# Side-chain chemistry at an antibody interface with a DUF4783 protein

An exposed β-sheet asks a binder to cover hydrophobic side chains while satisfying the charged and polar groups among them. The target here, a DUF4783 domain-containing protein from Bacteroidales, presents such a surface to an antibody Fv.

Target sequence: MKVFTKIFTVLSLFVSGVSGYAASDSYDVFVPIAKYLGQGDAEKLSAWFDDNLEITIMSTTNDSSKNQAKQILKAFFSKHTPRSFEISHTASRSNSKYALGFLNAGGEVFEVTIFVSDCGGTYKIQQLKIDRIR

Starting Fv: VH: EVQLVESGGGLVQPGGSLRLSCAASGFTISDYEMHWVRQAPGKGLEWVASISSDGSDTSYADSVKGRFTISADTSKNTAYLQMNSLRAEDTAVYYCARDTFIKGKRTPDSAFDYWGQGTLVTVSS VL: DIQMTQSPSSLSASVGDRVTITCRASQSIFYFLAWYQQKPGKAPKLLIYSASNLQSGVPSRFSGSRSGTDFTLTISSLQPEDFATYYCQQGLDYPFTFGQGTKVEIK

In silico complex, binder last:
């Protein structure tokens, strides 16, 4: 499937270093998103937000502007300082992709769902959901 | 009222072919991912194939890859399953089903909210 | 492939009983789990999506819950129309897979 091909391509880059011979040289949109989630960098992460998106933090859902979602996420990161983020699964459906991952923040583990859609040739986050496992 | 009506099932010999149709009404199939799910007599449910809402992506169970083809005709609001090189183990009731994932909507998990009544395919010598 | 292990394979219960059915995923599927009811000769009917959300038109005696990779369908007070076979389904990725089914029979 498209997701497995992209995951394989990322693994090939790590094994082979930078190479022009990767079977798919496609940019994996979740690489920078996962980086900024793990760093707790709401400012840089917000560059991947669509103009409006759905953000859910521990059962509280907001239909938010990019700037509102950035502020909601800054507040979450101030209470739960991220230490790492690991993607556990990615998948593609039509013009959309989603990733599931685990965020370690503030001594707790959170489940994160990220939903992106192709908006004029660039993937943008349409939904970000962060829930406590426990 | 959302409805899905399967047709085209019947008795066929091994190695034969059938084409199943799934006529949709009450919604536009180009807005939804569509699926075929089968159930052998007395057995559980097995997902067979999917087609994305815009028709650009298809997926198949390993047991049918290379033999079955899912397609859609938006002008007829109908999905199809072309089944070639049929085997005895393909004997089942075939359901078409609508995914809850809607084009442009935020619902990443797949669940099948409407099903047809099914059409029986029997592959026997 | 993600395997769904459903238990029990069958159970007998009386009208009014609380019934629980469990389903375990072979890997993390987060909340990407659906429950279906199927009566003999009929198509499956969606009961629960996203692990715990009740589908429109489904009676409130049905509920779903999750603990890690373990999922539970509960019928709080079994009714005569609830005697059926129940299936779980992971909705995370292809191939979409179902549990083996649980037949609920009248005692």
């Amino acid at each position: 499937m498209k997701v497995f091909t992209k995951i394989f391509t990322v693994l090939s880059l790590f094994v082979s270093g930078v190479s022009g011979y990767a079977a798919s040289d496609s940019y994996d949109v979740f690489v920078p998103i996962a980086k900024y989630l793990g760093q707790g960098d709401a400012e840089k992460l917000s560059a991947w937000f669509d103009d409006n998106l759905e953000i859910t933090i521990m059962s509280t859902t907001n239909d938010s502007s990019k700037n509102q979602a950035k502020q909601i996420l800054k507040a979450f990161f101030s209470k739960h300082t991220p230490r790492s983020f690991e993607i556990s699964h990615t998948a593609s459906r039509s013009n959309s992709k989603y990733a599931l991952g685990f965020l370690n923040a503030g001594g707790e583990v959170f489940e994160v769902t990220i939903f992106v859609s192709d908006c004029g040739g660039t993937y943008k986050i349409q939904q970000l959901k962060i829930d406590r496992i426990r | 009222e959302v409805q899905l009506v399967e047709s085209g099932g019947g008795l066929v010999q091994p190695g034969g072919s059938l084409r199943l149709s799934c006529a949709a009404s009450g919604f536009t199939i180009s807005d939804y991912e569509m699926h075929w799910v089968r159930q052998a007599p007395g057995k559980g449910l097995e997902w067979v194939a999917s087609i994305s809402s815009d028709g650009s992506d298809t997926s198949y169970a390993d047991s049918v890859k290379g033999r079955f083809t899912i397609s859609a005709d938006t002008s007829k609001n109908t999905a199809y399953l072309q089944m070639n090189s049929l085997r005895a183990e393909d004997t089942a009731v075939y359901y078409c089903a609508r995914d809850t994932f809607i084009k442009g909507k935020r619902t990443p998990d797949s669940a099948f909210d409407y099903w047809g009544q099914g059409t029986l395919v029997t592959v026997s010598s | 492939d993600i395997q769904m292990t459903q238990s029990p394979s069958s159970l007998s219960a009386s009208v009014g009983d609380r019934v629980t059915i469990t389903c375990r995923a072979s890997q993390s599927i987060f909340y990407f789990l659906a429950w279906y009811q199927q009566k003999p000769g009929k198509a499956p009917k969606l009961l629960i999506y996203s692990a715990s959300n009740l589908q429109s038109g489904v009676p409130s005696r049905f509920s779903g819950s999750r603990s890690g990779t373990d999922f539970t369908l509960t019928i709080s007070s079994l009714q005569p129309e609830d005697f059926a076979t129940y299936y779980c389904q992971q909705g995370l990725d292809y191939p979409f897979t179902f549990g083996q089914g649980t037949k609920v029979e009248i005692k």

Residues are numbered sequentially along each chain, without an antibody numbering scheme. All structures and binding outcomes are computed and await experimental testing.

## The light-chain CDR-L3 and heavy-chain loops

The first variant combines heavy-chain F101L + light-chain L92F. Heavy-chain F101 lies against target R93 and F115, while light-chain L92 contacts target H89 and L100 and makes a backbone hydrogen bond to Y98. When the pair is modeled, the complex is strongly destabilized relative to the starting design. No reliable binding arrangement emerges, so contacts cannot explain the loss.

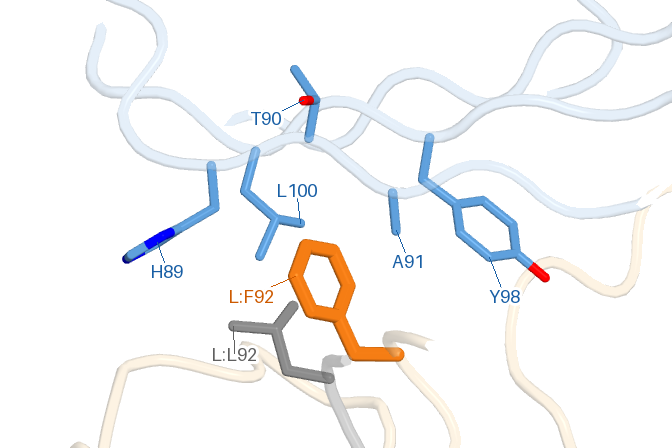
Light-chain L92F, with the old side chain gray, the new one orange, and target H89, Y98 and L100 blue. In every panel, a dashed line is a polar contact in that particular model; the text counts only contacts that most of the models share.

In heavy-chain S59D + light-chain Y94H, the original serine has no persistent target contact and the tyrosine grazes target S92 and R93. Given these edits, the binder is predicted to bind worse. Neither replacement engages the target, and the Fv shifts, separating heavy-chain S52 from target S94 and light-chain L92 from target Y98 and L100. Peripheral residues may therefore help position their neighbors.

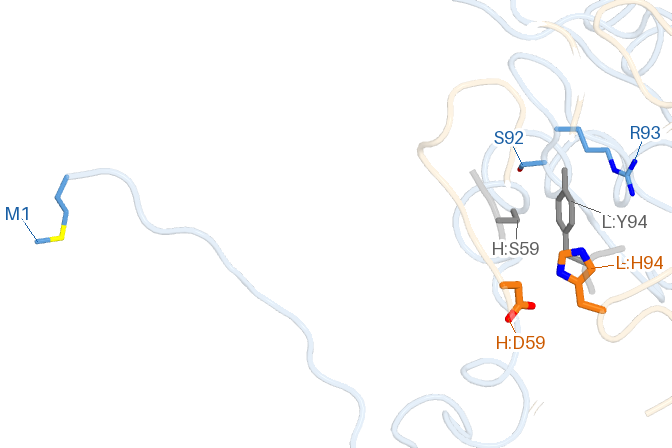
Light-chain Y94H + heavy-chain S59D, with target S92 and R93.

Heavy-chain P108G + light-chain F32M replaces a proline touching target Y98, T113 and F115 and a phenylalanine touching target Y98 and L100. Carrying both, the binder improves in predicted binding and becomes the running best. The glycine keeps only the proline's backbone hydrogen bond to target R93, and the methionine retains L100. Light-chain L92 now rests against target Y98, and light-chain D93 against target A91. Removing the rings may let CDR-L3 settle closer, though neither edit is tested alone.

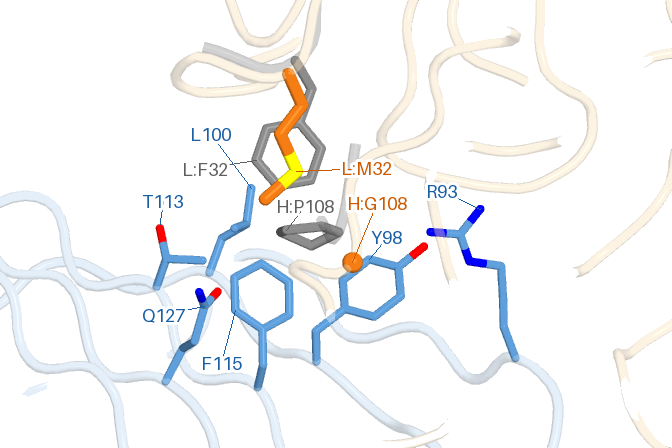
Heavy-chain P108G + light-chain F32M, with target R93, Y98, L100, T113 and F115.

Heavy-chain T107F changes a CDR-H3 threonine that only skims target R93, F115 and Q127. The computed result is an improvement, and the edit is carried forward. The phenylalanine covers target Y98, T113, F115 and Q127, with a backbone hydrogen bond to Q127, and heavy-chain R106 gains a salt bridge to target E54. The ring plausibly buries a partly aromatic surface beyond threonine's reach.

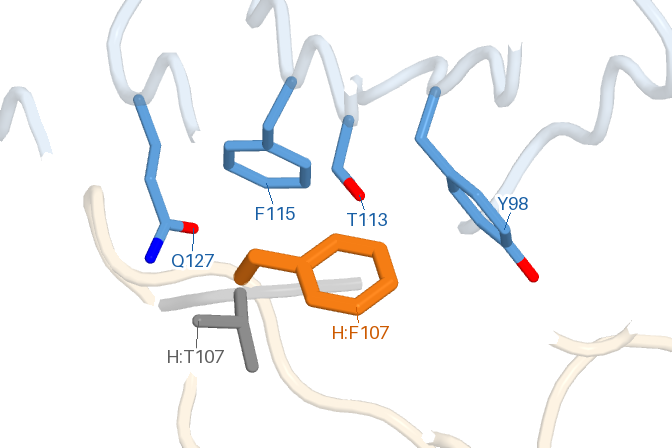
Heavy-chain T107F, with target Y98, T113, F115 and Q127.

## Around target H89 and R93

Light-chain L92I + D93F alters a leucine contacting target H89, Y98 and L100 and an aspartate that hydrogen-bonds to H89 and touches A91. In this variant, predicted recognition is far poorer. The phenylalanine meets target H89 and L100 but cannot supply the side-chain hydrogen bond, and the isoleucine loses H89. The Fv moves, and heavy-chain F107 loses its Y98 contact and Q127 hydrogen bond on the target. Lost polarity, altered shape or both could be responsible.

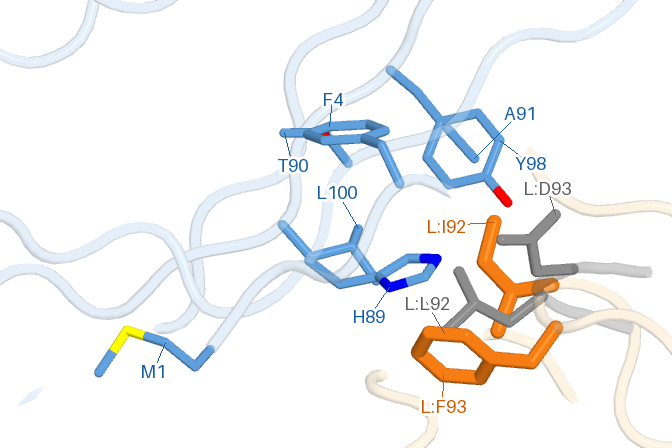
Light-chain L92I + D93F, with target H89, A91, Y98 and L100.

Heavy-chain D99Y + light-chain Y94H replaces an aspartate salt-bridged to target R93 and the tyrosine bordering target S92 and R93. When these edits are modeled, the complex is greatly destabilized. Both new rings only brush R93, which also loses its hydrogen bond with heavy-chain S110. Removing a countercharge is a likely cause, although Y94H also appears in an earlier weakened variant.

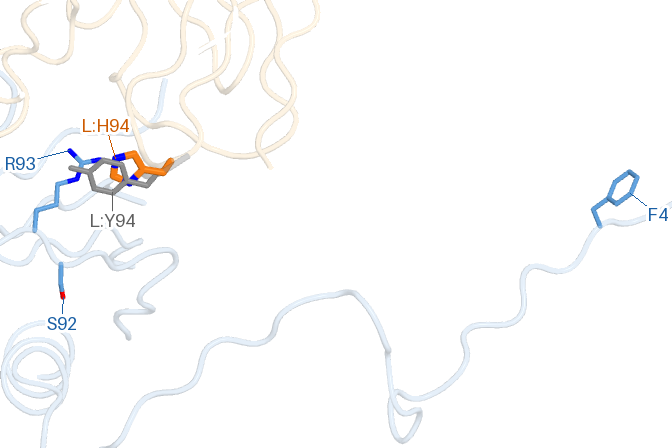
Light-chain Y94H, with target S92 and R93.

Heavy-chain E33Y exchanges another salt-bridge partner of target R93. With this edit, the binder is expected to bind worse. The tyrosine hydrogen-bonds to target S94, while R93 also loses its salt bridge with heavy-chain D99 and its contact with heavy-chain F101. Heavy-chain R106 moves from target E54 to Q126. The glutamate thus appears to organize the surroundings of R93 in a way that a neutral hydrogen bond does not.

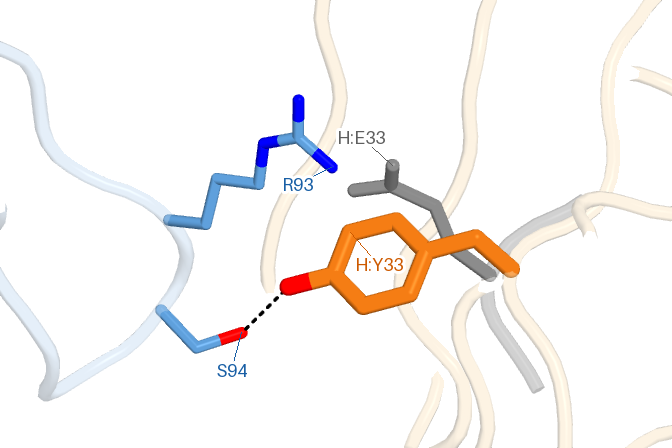
Heavy-chain E33Y, with target R93 and S94.

Heavy-chain D99R + light-chain Y94K revisits the aspartate paired with target R93 and the tyrosine grazing it. Carrying these edits, the binder is severely impaired in predicted binding relative to the running best. The Fv cannot be placed reliably. Repulsion between the new positive charges and target R93 is a reasonable inference from the earlier structure.

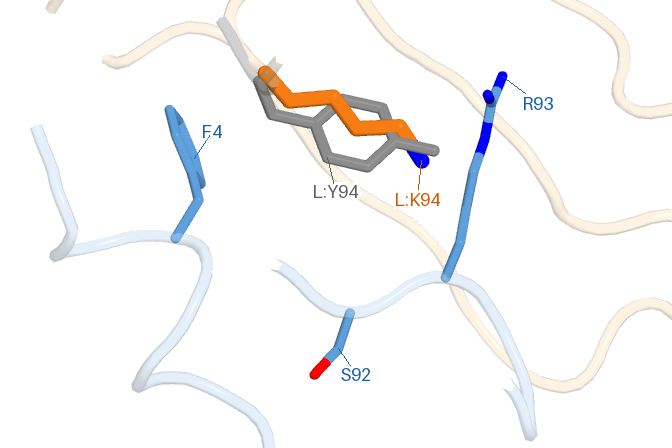
Light-chain Y94K, with the variant superimposed on the earlier design's pose beside target S92 and R93.

## The light-chain loops and the CDR-H3 tip

In heavy-chain K105L + light-chain F30N, the original lysine touches target Q126, and the phenylalanine spans target L100, G101, F102, E111 and V112. The prediction is a large regression from the running best. The leucine finds no lasting partner, and the asparagine only skims target L100, E111 and T113. The Fv shifts, breaking the salt bridge from heavy-chain R106 to target E54. A small amide probably covers this largely hydrophobic patch poorly, though K105L may contribute.

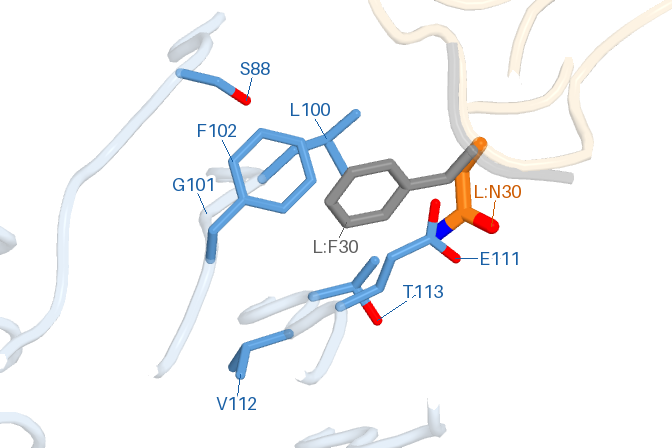
Light-chain F30N, with target L100, G101, F102 and E111.

Light-chain D93Y changes only the aspartate that hydrogen-bonds to target H89 and lies against A91. Modeled recognition of the target is far poorer, with no dependable bound structure to inspect. Together with the D93F variant, this suggests that the site suits a small hydrogen-bond acceptor better than an aromatic ring.

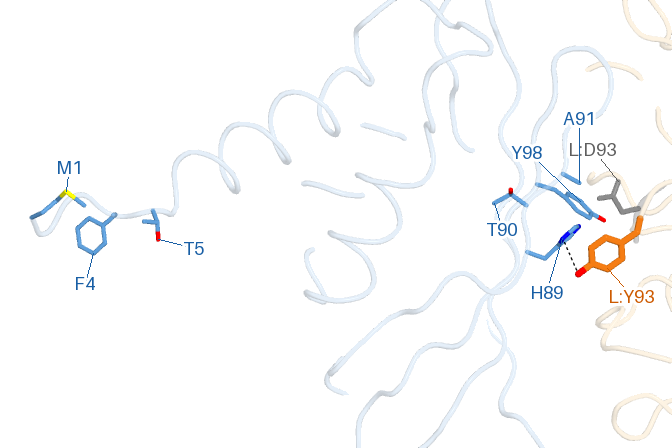
Light-chain D93Y, with target H89, T90 and A91.

Heavy-chain K105R + light-chain Y31D replaces residues resting on target Q126 and K129, respectively. When the pair is modeled, the complex is stabilized, and this variant becomes the running best. The arginine only grazes target F115. The aspartate forms a salt bridge with target R134, whose backbone now hydrogen-bonds to that of light-chain G68, although R134 also nears the positive light-chain R66. The new charge pair is a plausible source of the gain, but the edits are not separated.

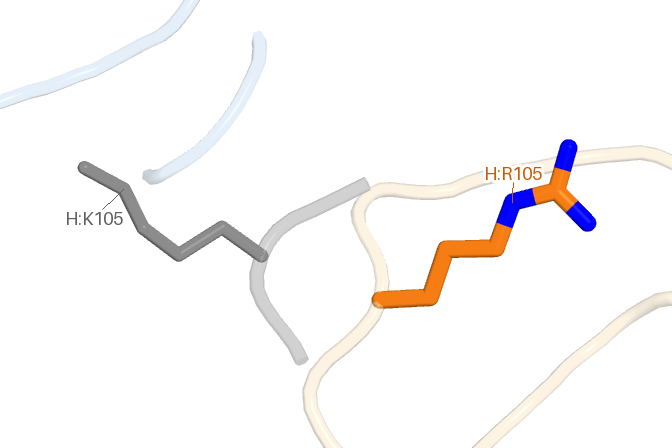
Heavy-chain K105R, with the old binder superimposed on the new pose and no target residue near enough to draw.

Light-chain F30Y adds a hydroxyl to the ring lying on target L100, F102 and E111. Given this edit, the binder is predicted to bind much worse. The tyrosine trades F102 for target T113 and hydrogen-bonds to target D131. Light-chain D31 loses its salt bridge to target R134, and heavy-chain F107 its backbone bond to target Q127. Accommodating the hydroxyl may displace the ring and strain contacts elsewhere.

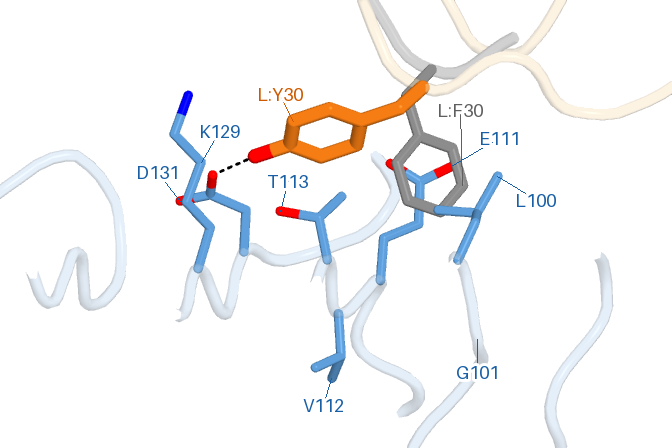
Light-chain F30Y, with target L100, E111, T113 and D131.

## The polar rim

Heavy-chain R106Y + light-chain D31E alters the salt-bridge partners of target E54 and R134, respectively. Carrying both, the binder is about unchanged in predicted binding, and the running best stands. The tyrosine lightly touches target F115 and Q127, while the glutamate pairs with target K129 but approaches the like-charged E111. These salt bridges may be exchangeable or modest in value, or the edits may offset each other.

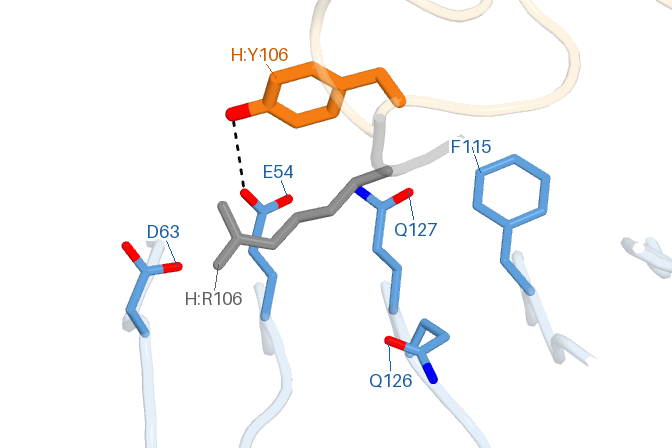
Heavy-chain R106Y, with target E54, F115 and Q127.

In heavy-chain I29L + D57S, the original isoleucine has no stable target contact, while the aspartate touches target S94 and hydrogen-bonds to its backbone. The computed result is essentially no change, and the edits are not retained. Neither replacement holds a target contact, suggesting that the S94 bond adds little. As in the preceding variant, light-chain M32 leaves target L100 without evident cost.

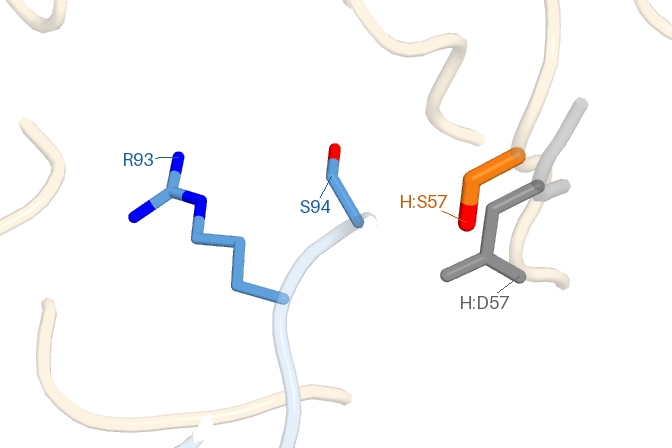
Heavy-chain D57S, with target R93 and S94.

## The whole interface

The best design carries heavy-chain K105R + T107F + P108G and light-chain Y31D + F32M. It is predicted to bind far better than the starting Fv, with a confidently modeled interface.

Final Fv: VH: EVQLVESGGGLVQPGGSLRLSCAASGFTISDYEMHWVRQAPGKGLEWVASISSDGSDTSYADSVKGRFTISADTSKNTAYLQMNSLRAEDTAVYYCARDTFIKGRRFGDSAFDYWGQGTLVTVSS VL: DIQMTQSPSSLSASVGDRVTITCRASQSIFDMLAWYQQKPGKAPKLLIYSASNLQSGVPSRFSGSRSGTDFTLTISSLQPEDFATYYCQQGLDYPFTFGQGTKVEIK

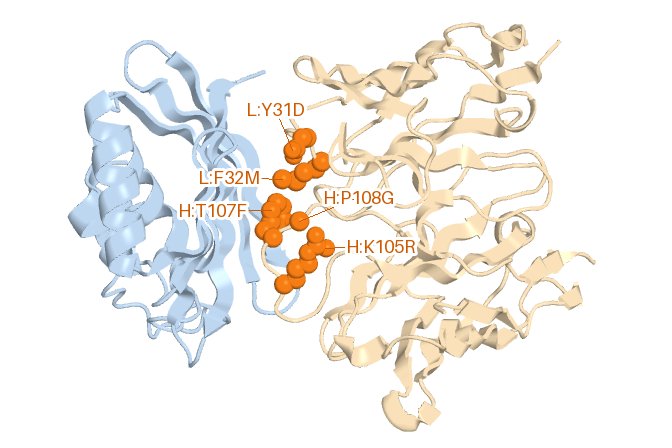
The final complex, with the target pale blue, the binder pale orange, and side chains differing from the start as orange spheres.

The predictions favor hydrophobic coverage of the sheet: phenylalanine at heavy-chain 107 over target Y98, T113 and F115, and phenylalanine at light-chain 30 over target L100 and F102. They also favor acidic side chains at heavy-chain 33 and 99 around target R93, and a compact aspartate at light-chain 93 beside target H89. The evidence for heavy-chain D99 comes from paired edits, as does that for keeping heavy-chain F101 and light-chain L92, combining heavy-chain G108 with light-chain M32, and placing an acid at light-chain 31 near target R134 or K129.

The models disfavor removing or reversing the negative charge around target R93, aromatic rings at light-chain 93, and polar groups at light-chain 30, even an added hydroxyl. Heavy-chain 29, 57 and 106 appear more tolerant of change.